Mutating a minibinder against a Nostoc PspA/IM30 protein

The binder covers a helical surface of a PspA/IM30 family protein from Nostoc, where leucines, valines and a phenylalanine lie among polar and charged side chains.

Target sequence: MKEALLLPPKPQEQTKAKNDSKMLLSEAILETQEAMNSAVTNQESIEKDFENAQKKAKYWNGKAETALRNNDDDLALQAVVNKKVQNKIALTLQTQLQQQEVVVAVLKNLMTLENFKKALGNDTKL

Starting minibinder, 76 residues: SLEERLRLLRRLQGIAAKRLSIVREMRESDSPFNRPEEQAAYQDALANLQAASEILDREIEEVERQLEEARRRRAA

The two are predicted to dock like this:
Amino acid sequence: MKEALLLPPKPQEQTKAKNDSKMLLSEAILETQEAMNSAVTNQESIEKDFENAQKKAKYWNGKAETALRNNDDDLALQAVVNKKVQNKIALTLQTQLQQQEVVVAVLKNLMTLENFKKALGNDTKL
Amino acid sequence: SLEERLRLLRRLQGIAAKRLSIVREMRESDSPFNRPEEQAAYQDALANLQAASEILDREIEEVERQLEEARRRRAA
Repeated sequence: MKEALLLPPKPQEQTKAKNDSKMLLSEAILETQEAMNSAVTNQESIEKDFENAQKKAKYWNGKAETALRNNDDDLALQAVVNKKVQNKIALTLQTQLQQQEVVVAVLKNLMTLENFKKALGNDTKL
Repeated sequence: SLEERLRLLRRLQGIAAKRLSIVREMRESDSPFNRPEEQAAYQDALANLQAASEILDREIEEVERQLEEARRRRAA
């Protein structure tokens, strides 16, 4: 009657414990993959907006140079102000990009769990 | 905002800690890793999870410093 309480764990119970841990690891990997996909999408959006701000700054710089050559001081001033606005936007986006690159770098390090899981699943790899 | 960034970084810190706990528990289970490639992957996972934690610690300290500076500027 009490033999089950005194016996060592069955081999099936040891295999189940290892499989349960691999299940938890798989869940962690999927969660990290979703976060990574979202972070990369956000990074790409920031990069696009940064490039757009740089293009607009270059456009207004050209307008300012032309206005100066034409002695159009009002247009030159307006173009310089607009260029400065775009440069401020670009600097803000560059800061956001640097922050996002940290997030992506962290998530890349967390993604190593996929390699760990593969090594555990490849018991016949020789 | 700095507050939103701090919340994100602390969330990532919790995620990294949970992953590290899972990996360590698997190493200490009744079924330890037997193959050299499993041991190497375990060491690599530990190293990368530690690196992620160190990055997060550094970034959190920096954001907290910037938040304290911002509070002092507004109080002045």

Every structure and binding outcome here is computed rather than measured. Each candidate is made from, and compared with, the parent sequence, meaning the best design so far. Mutations always refer to the binder.

Q: Would I22K with E38D strengthen the binder's grip on the target?

A: No, the predicted grip is far weaker. In the parent, Ile22 on helix 1 rests against target Leu25, and Glu38 on helix 2 against target Leu120. The candidate cannot be placed reliably, but a charged lysine plausibly suits a leucine neighbour poorly.

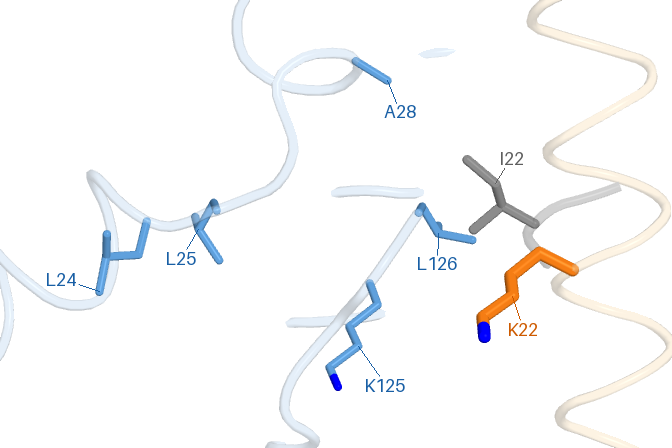
I22K near target Leu24, Leu25 and Ala28, with the old side chain gray, the new one orange and target residues blue. Here and below, any dashes link polar atoms that lie close in one sampled model; a bond that most other predictions lack is treated as absent in the text.

Q: Would A45Q with A52L hurt binding?

A: Yes, severely, according to the prediction. On binder helix 2, Ala45 sits against target Phe116, while Ala52 grazes target Val106, Asn109 and Leu110. No dependable pose emerges, perhaps because larger side chains do not fit there.

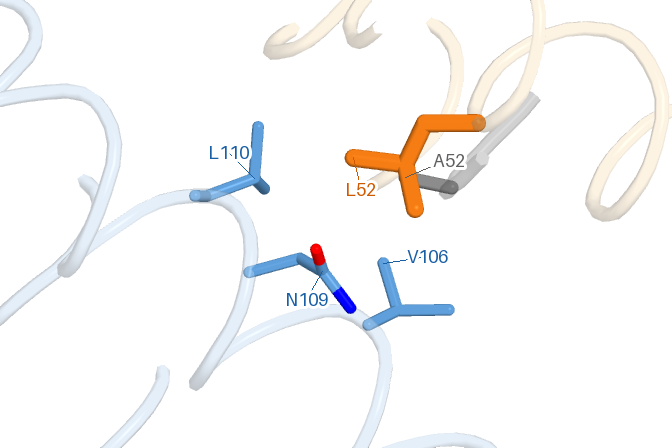
A52L beside target Val106, Asn109 and Leu110.

Q: Is L8V with E38A an upgrade over the parent sequence?

A: No, it is a predicted downgrade. Position 8 on binder helix 1 only brushes target Val103 with either side chain. Ala38 gives up the contact with target Leu120, and binder Phe33 leaves target Phe116. These losses may outweigh a new contact between binder Ala52 and target Leu110.

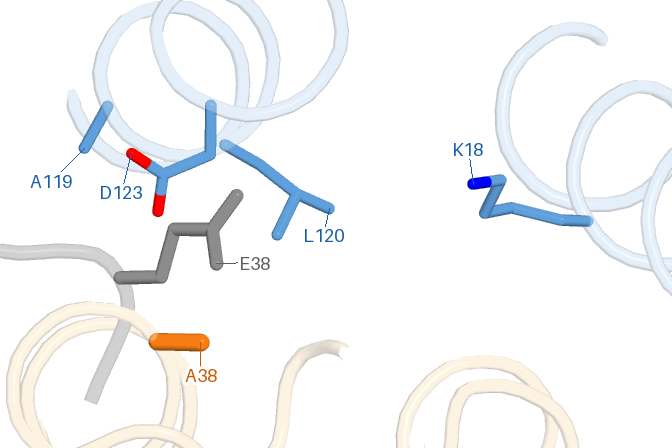
E38A near target Ala119, Leu120 and Asp123.

Q: Is V23P with F33L expected to keep, gain or lose binding?

A: It is expected to lose a great deal. Val23 on binder helix 1 meets target Phe116, and Phe33 in the binder's loop covers target Phe116 and Leu120. The new contacts are uncertain, though proline, which lacks a backbone amide hydrogen, may disrupt the helix.

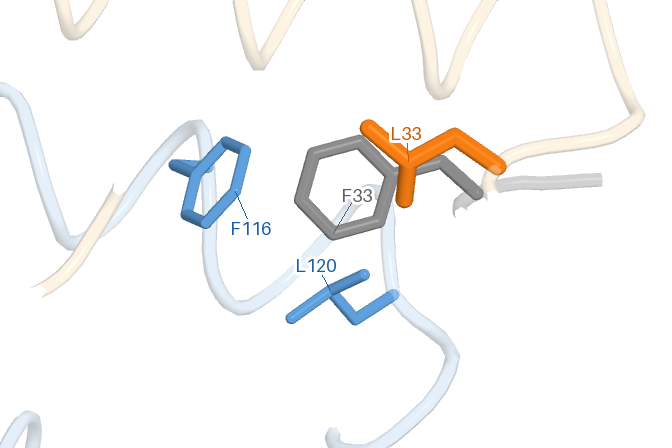
F33L beside target Phe116 and Leu120.

Q: Would L12Y with E59D tighten the binder's hold?

A: No, modelled binding falls sharply, leaving no trustworthy pose. In the parent, Leu12 on helix 1 touches target Val103, and Glu59 on helix 2 touches target Val102. Tyrosine may be too bulky for this valine patch, or aspartate too short.

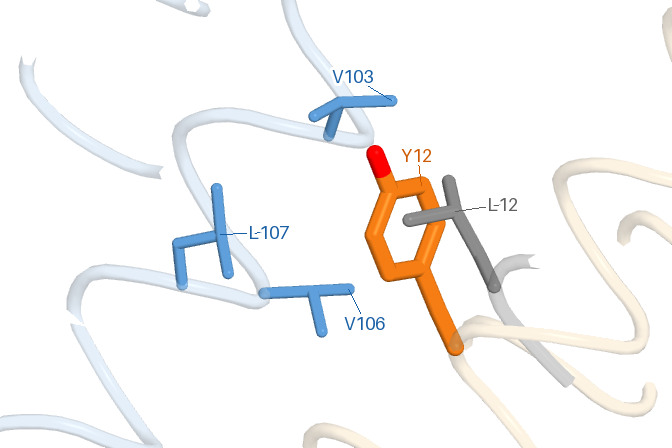
L12Y near target Val103, Val106 and Leu107.

Q: Would I22L with M26S weaken the grip?

A: Yes, predicted binding drops. On binder helix 1, position 22 shifts from target Leu25 to Leu24. Binder Met26 spans target Ser21, Lys22, Leu25 and Phe116, whereas serine reaches only Phe116, suggesting that a long nonpolar chain helps bridge the target's helices.

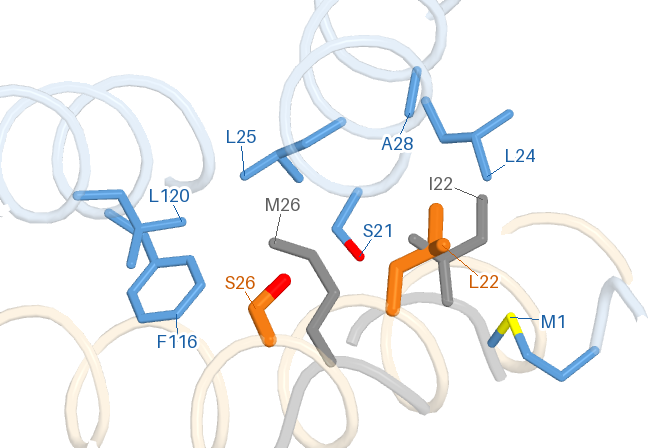
M26S and I22L among target Ser21, Leu24, Leu25 and Phe116.

Q: Does R5Q with E38N improve on the parent sequence?

A: No, it is a large computed step down. Arg5 on binder helix 1 lies against target Gln99 and hydrogen-bonds to its backbone, while binder Glu38 meets target Leu120. Both replacements are shorter and may not reach, although the candidate's placement is too uncertain to tell.

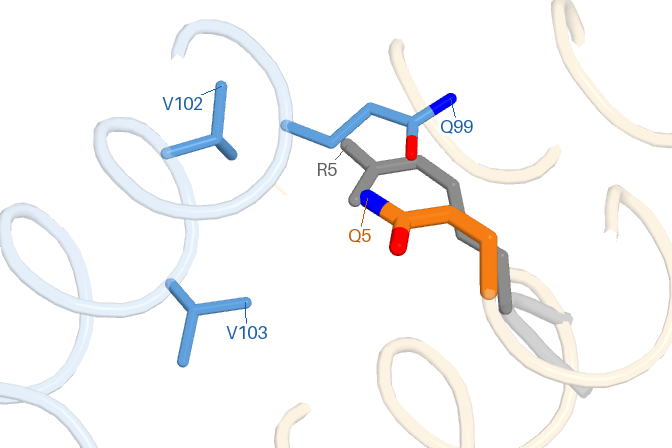
R5Q, laid onto the parent's pose, near target Gln99, Val102 and Val103.

Q: Should R35Y with N48H keep, gain or lose binding?

A: It is predicted to gain. On binder helix 2, His48 retains asparagine's contacts with target Asn109 and Thr112 and adds a hydrogen bond to Thr112, while binder Ile55 picks up target Ala105. In the binder's loop, Arg35 skims target Asp123 and Lys125, and tyrosine finds no lasting partner. Histidine's polar ring may suit its polar neighbours, but neither mutation is tested alone. Both enter the parent sequence.

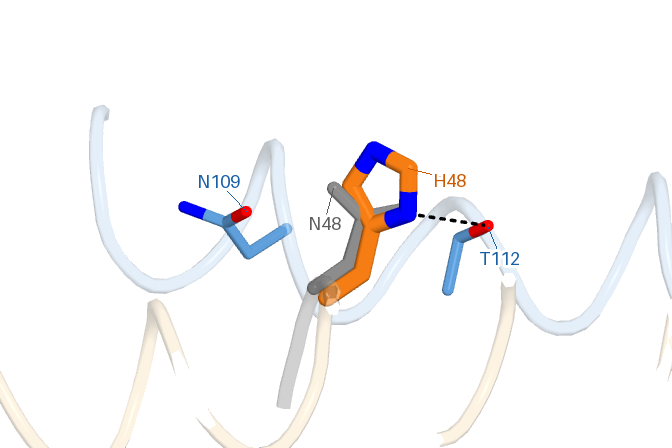
N48H beside target Asn109 and Thr112.

Q: Would M26R with E59F strengthen binding?

A: No, it is predicted to be much weaker, with no reliable pose. The parent's Met26 lies against target Ser21, Lys22 and Leu25, and its Glu59 against target Val102. Arginine may be repelled by that lysine, and phenylalanine could crowd the valine.

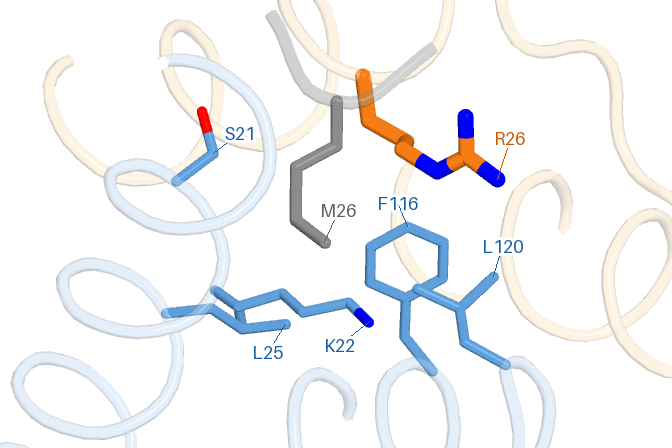
M26R, laid onto the parent's pose, near target Ser21, Lys22 and Leu25.

Q: Would R5S with I55M hurt the binder's hold?

A: Yes, the modelled hold is far weaker. Binder Ser5 still hydrogen-bonds to target Gln99 but loses arginine's packing and its bond to the backbone. On binder helix 2, Met55 touches target Ala105 and Val106 just as isoleucine does. These modest changes do not fully explain so large a drop.

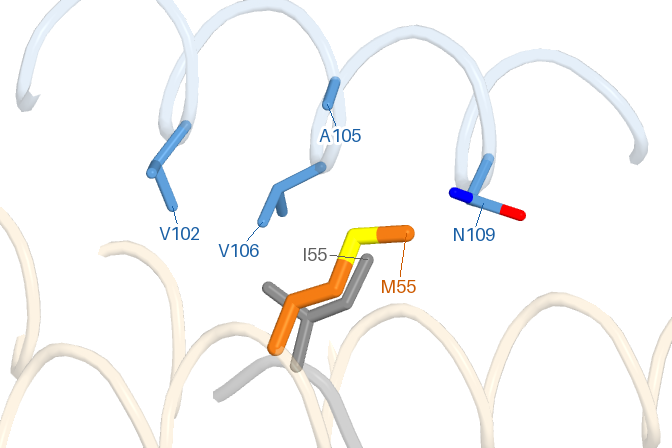
I55M near target Val102, Ala105 and Val106.

Q: Is S29V with H48N an upgrade for binding?

A: No, it is a major predicted downgrade. On binder helix 1, Ser29 grazes target Lys18, whereas valine meets target Ala17 and makes a backbone hydrogen bond to target Gln14. Binder Asn48 keeps the bond to target Thr112 but loses Asn109. Elsewhere, the binder's Met26 and Tyr42 gain target Phe116 and Leu120, while its Arg19 and Ile55 lose target Leu110 and Ala105. The result fits a preference for histidine, though S29V could also be responsible.

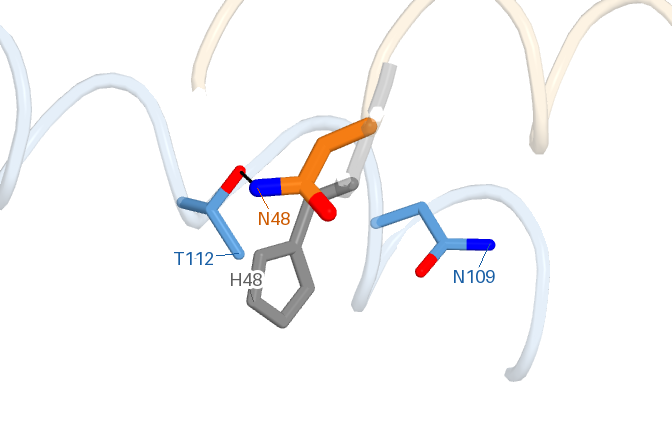
H48N beside target Asn109 and Thr112.

Q: Is R5W with D30Y likely to keep, gain or lose binding?

A: A loss is predicted. Binder Trp5 spreads over target Gln99, Val102 and Val103 without arginine's hydrogen bond. On binder helix 1, Asp30 bonds to target Gln14, whereas tyrosine bonds to the backbone of target Gln14 and Lys18 and leans on that lysine. The binder also gains contacts with target Phe116 and Leu120, but its Leu12 leaves target Val103 and its Met26 leaves target Lys22. Aromatic bulk may be a poor substitute for what is lost.

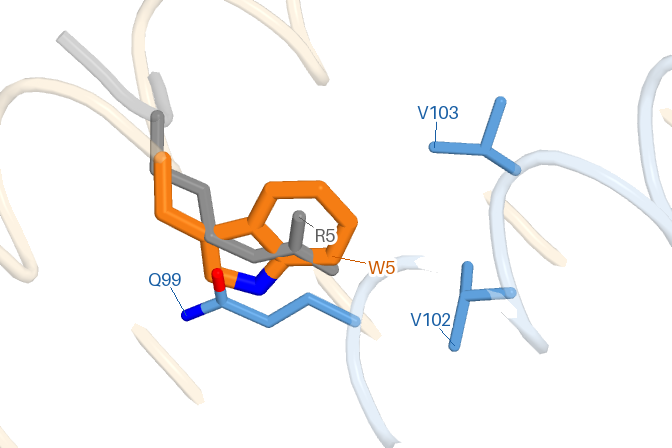
R5W beside target Gln99, Val102 and Val103.

Q: Would R19A with E25I strengthen the grip?

A: Yes, predicted binding is stronger. On binder helix 1, Arg19 forms a salt bridge with target Glu31, hydrogen-bonds to target Thr32 and the Ala28 backbone, and touches target Ala28, Leu110 and Leu113. Alanine keeps only Leu113. Binder position 25 merely brushes target Ser21 either way. Binder Leu8 now settles on target Val103, and binder Leu12 moves from there to target Val106 and Leu107, although binder Met26 loses target Lys22 and Leu25. Removing a bulky arginine may let the helix seat better, but the two effects cannot be separated. Both mutations are carried forward.

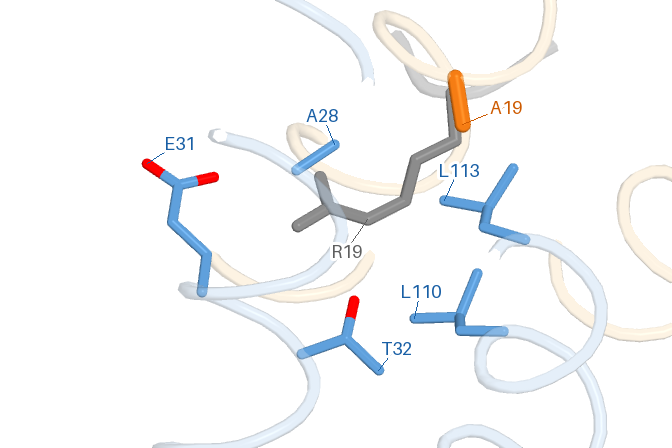
R19A among target Ala28, Glu31, Thr32, Leu110 and Leu113.

Q: Would L8F with Y35S hurt binding?

A: No, it is expected to hold roughly steady. Binder Phe8 keeps leucine's contact with target Val103 and reaches target Ala35 and Ser38, and binder Arg11 also meets that alanine. Loop position 35 of the binder has no stable partner before or after. The added contacts bring no clear benefit, and the parent sequence stays.

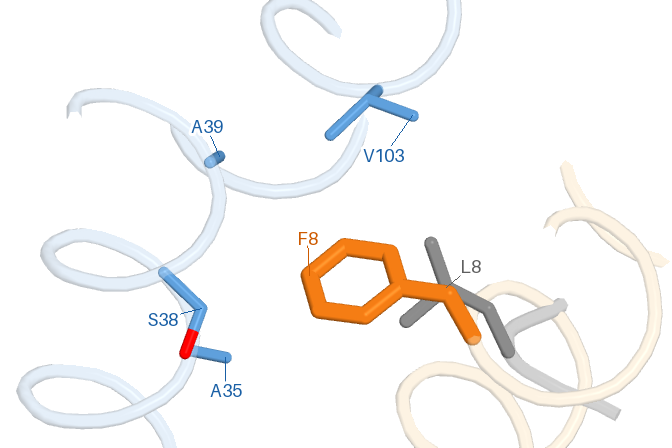
L8F near target Ala35, Ser38 and Val103.

Q: Is K18F with E38Q a step up from the parent sequence?

A: No, computed binding is far poorer, and the pose is unresolved. Lys18 on binder helix 1 forms a salt bridge with target Glu31, which phenylalanine cannot make. Glutamine preserves the length of binder Glu38, beside target Leu120, but removes its charge. Either lost charge could matter.

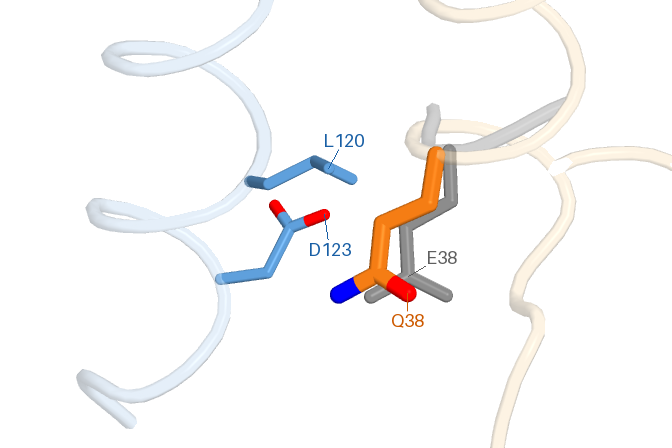
E38Q, laid onto the parent's pose, near target Leu120 and Asp123.

Q: Would R5A with D30Q keep, gain or lose binding?

A: It is expected to lose binding. Binder Ala5 scarcely reaches target Gln99, giving up the backbone hydrogen bond. Binder Asp30 forms a salt bridge with target Lys18 in this parent, while glutamine makes no steady contact. Losing polar anchors at both ends of helix 1 is a plausible cause.

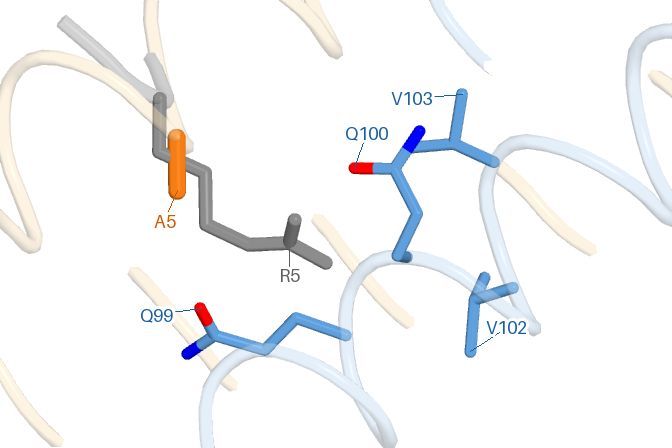
R5A near target Gln99, Gln100, Val102 and Val103.

The best design carries R19A, E25I, R35Y and N48H, and is predicted to bind far better than the starting design.

Final sequence: SLEERLRLLRRLQGIAAKALSIVRIMRESDSPFNYPEEQAAYQDALAHLQAASEILDREIEEVERQLEEARRRRAA

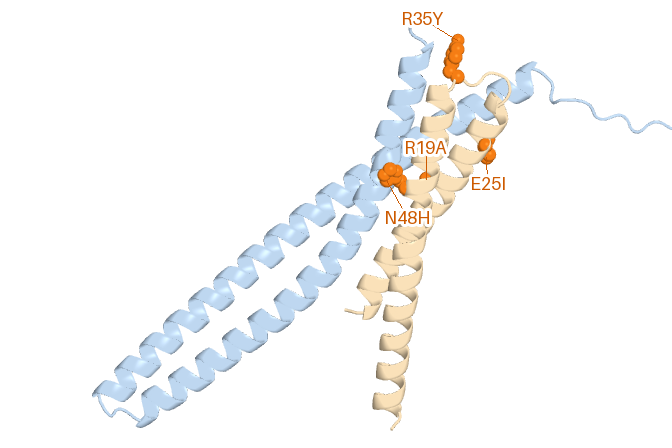
The final complex, with the target pale blue, the binder pale orange and side chains that differ from the start as orange spheres.

The predictions favor a largely nonpolar binding face. Binder Leu8, Leu12, Ile15, Leu49, Ile55 and Leu56 cover the target's valines and leucines from Val103 to Leu113. Binder Ile22 meets target Leu24 and Leu25, while binder Val23, Met26 and Tyr42 gather around target Phe116. Small alanines appear to suit binder positions 19, 45 and 52.

Around that face, the favored binder residues are Arg5 at the target's Gln99 backbone, Lys18 opposite target Glu31, Asp30 opposite target Lys18, Glu38 beside target Leu120, and His48 at target Asn109 and Thr112. The predictions argue against replacing Arg5 or Glu38, putting positive charge at binder position 22 or 26, shortening Met26, enlarging Ala45 and Ala52, or placing proline within helix 1. Because every mutation comes paired with another, each preference remains an inference.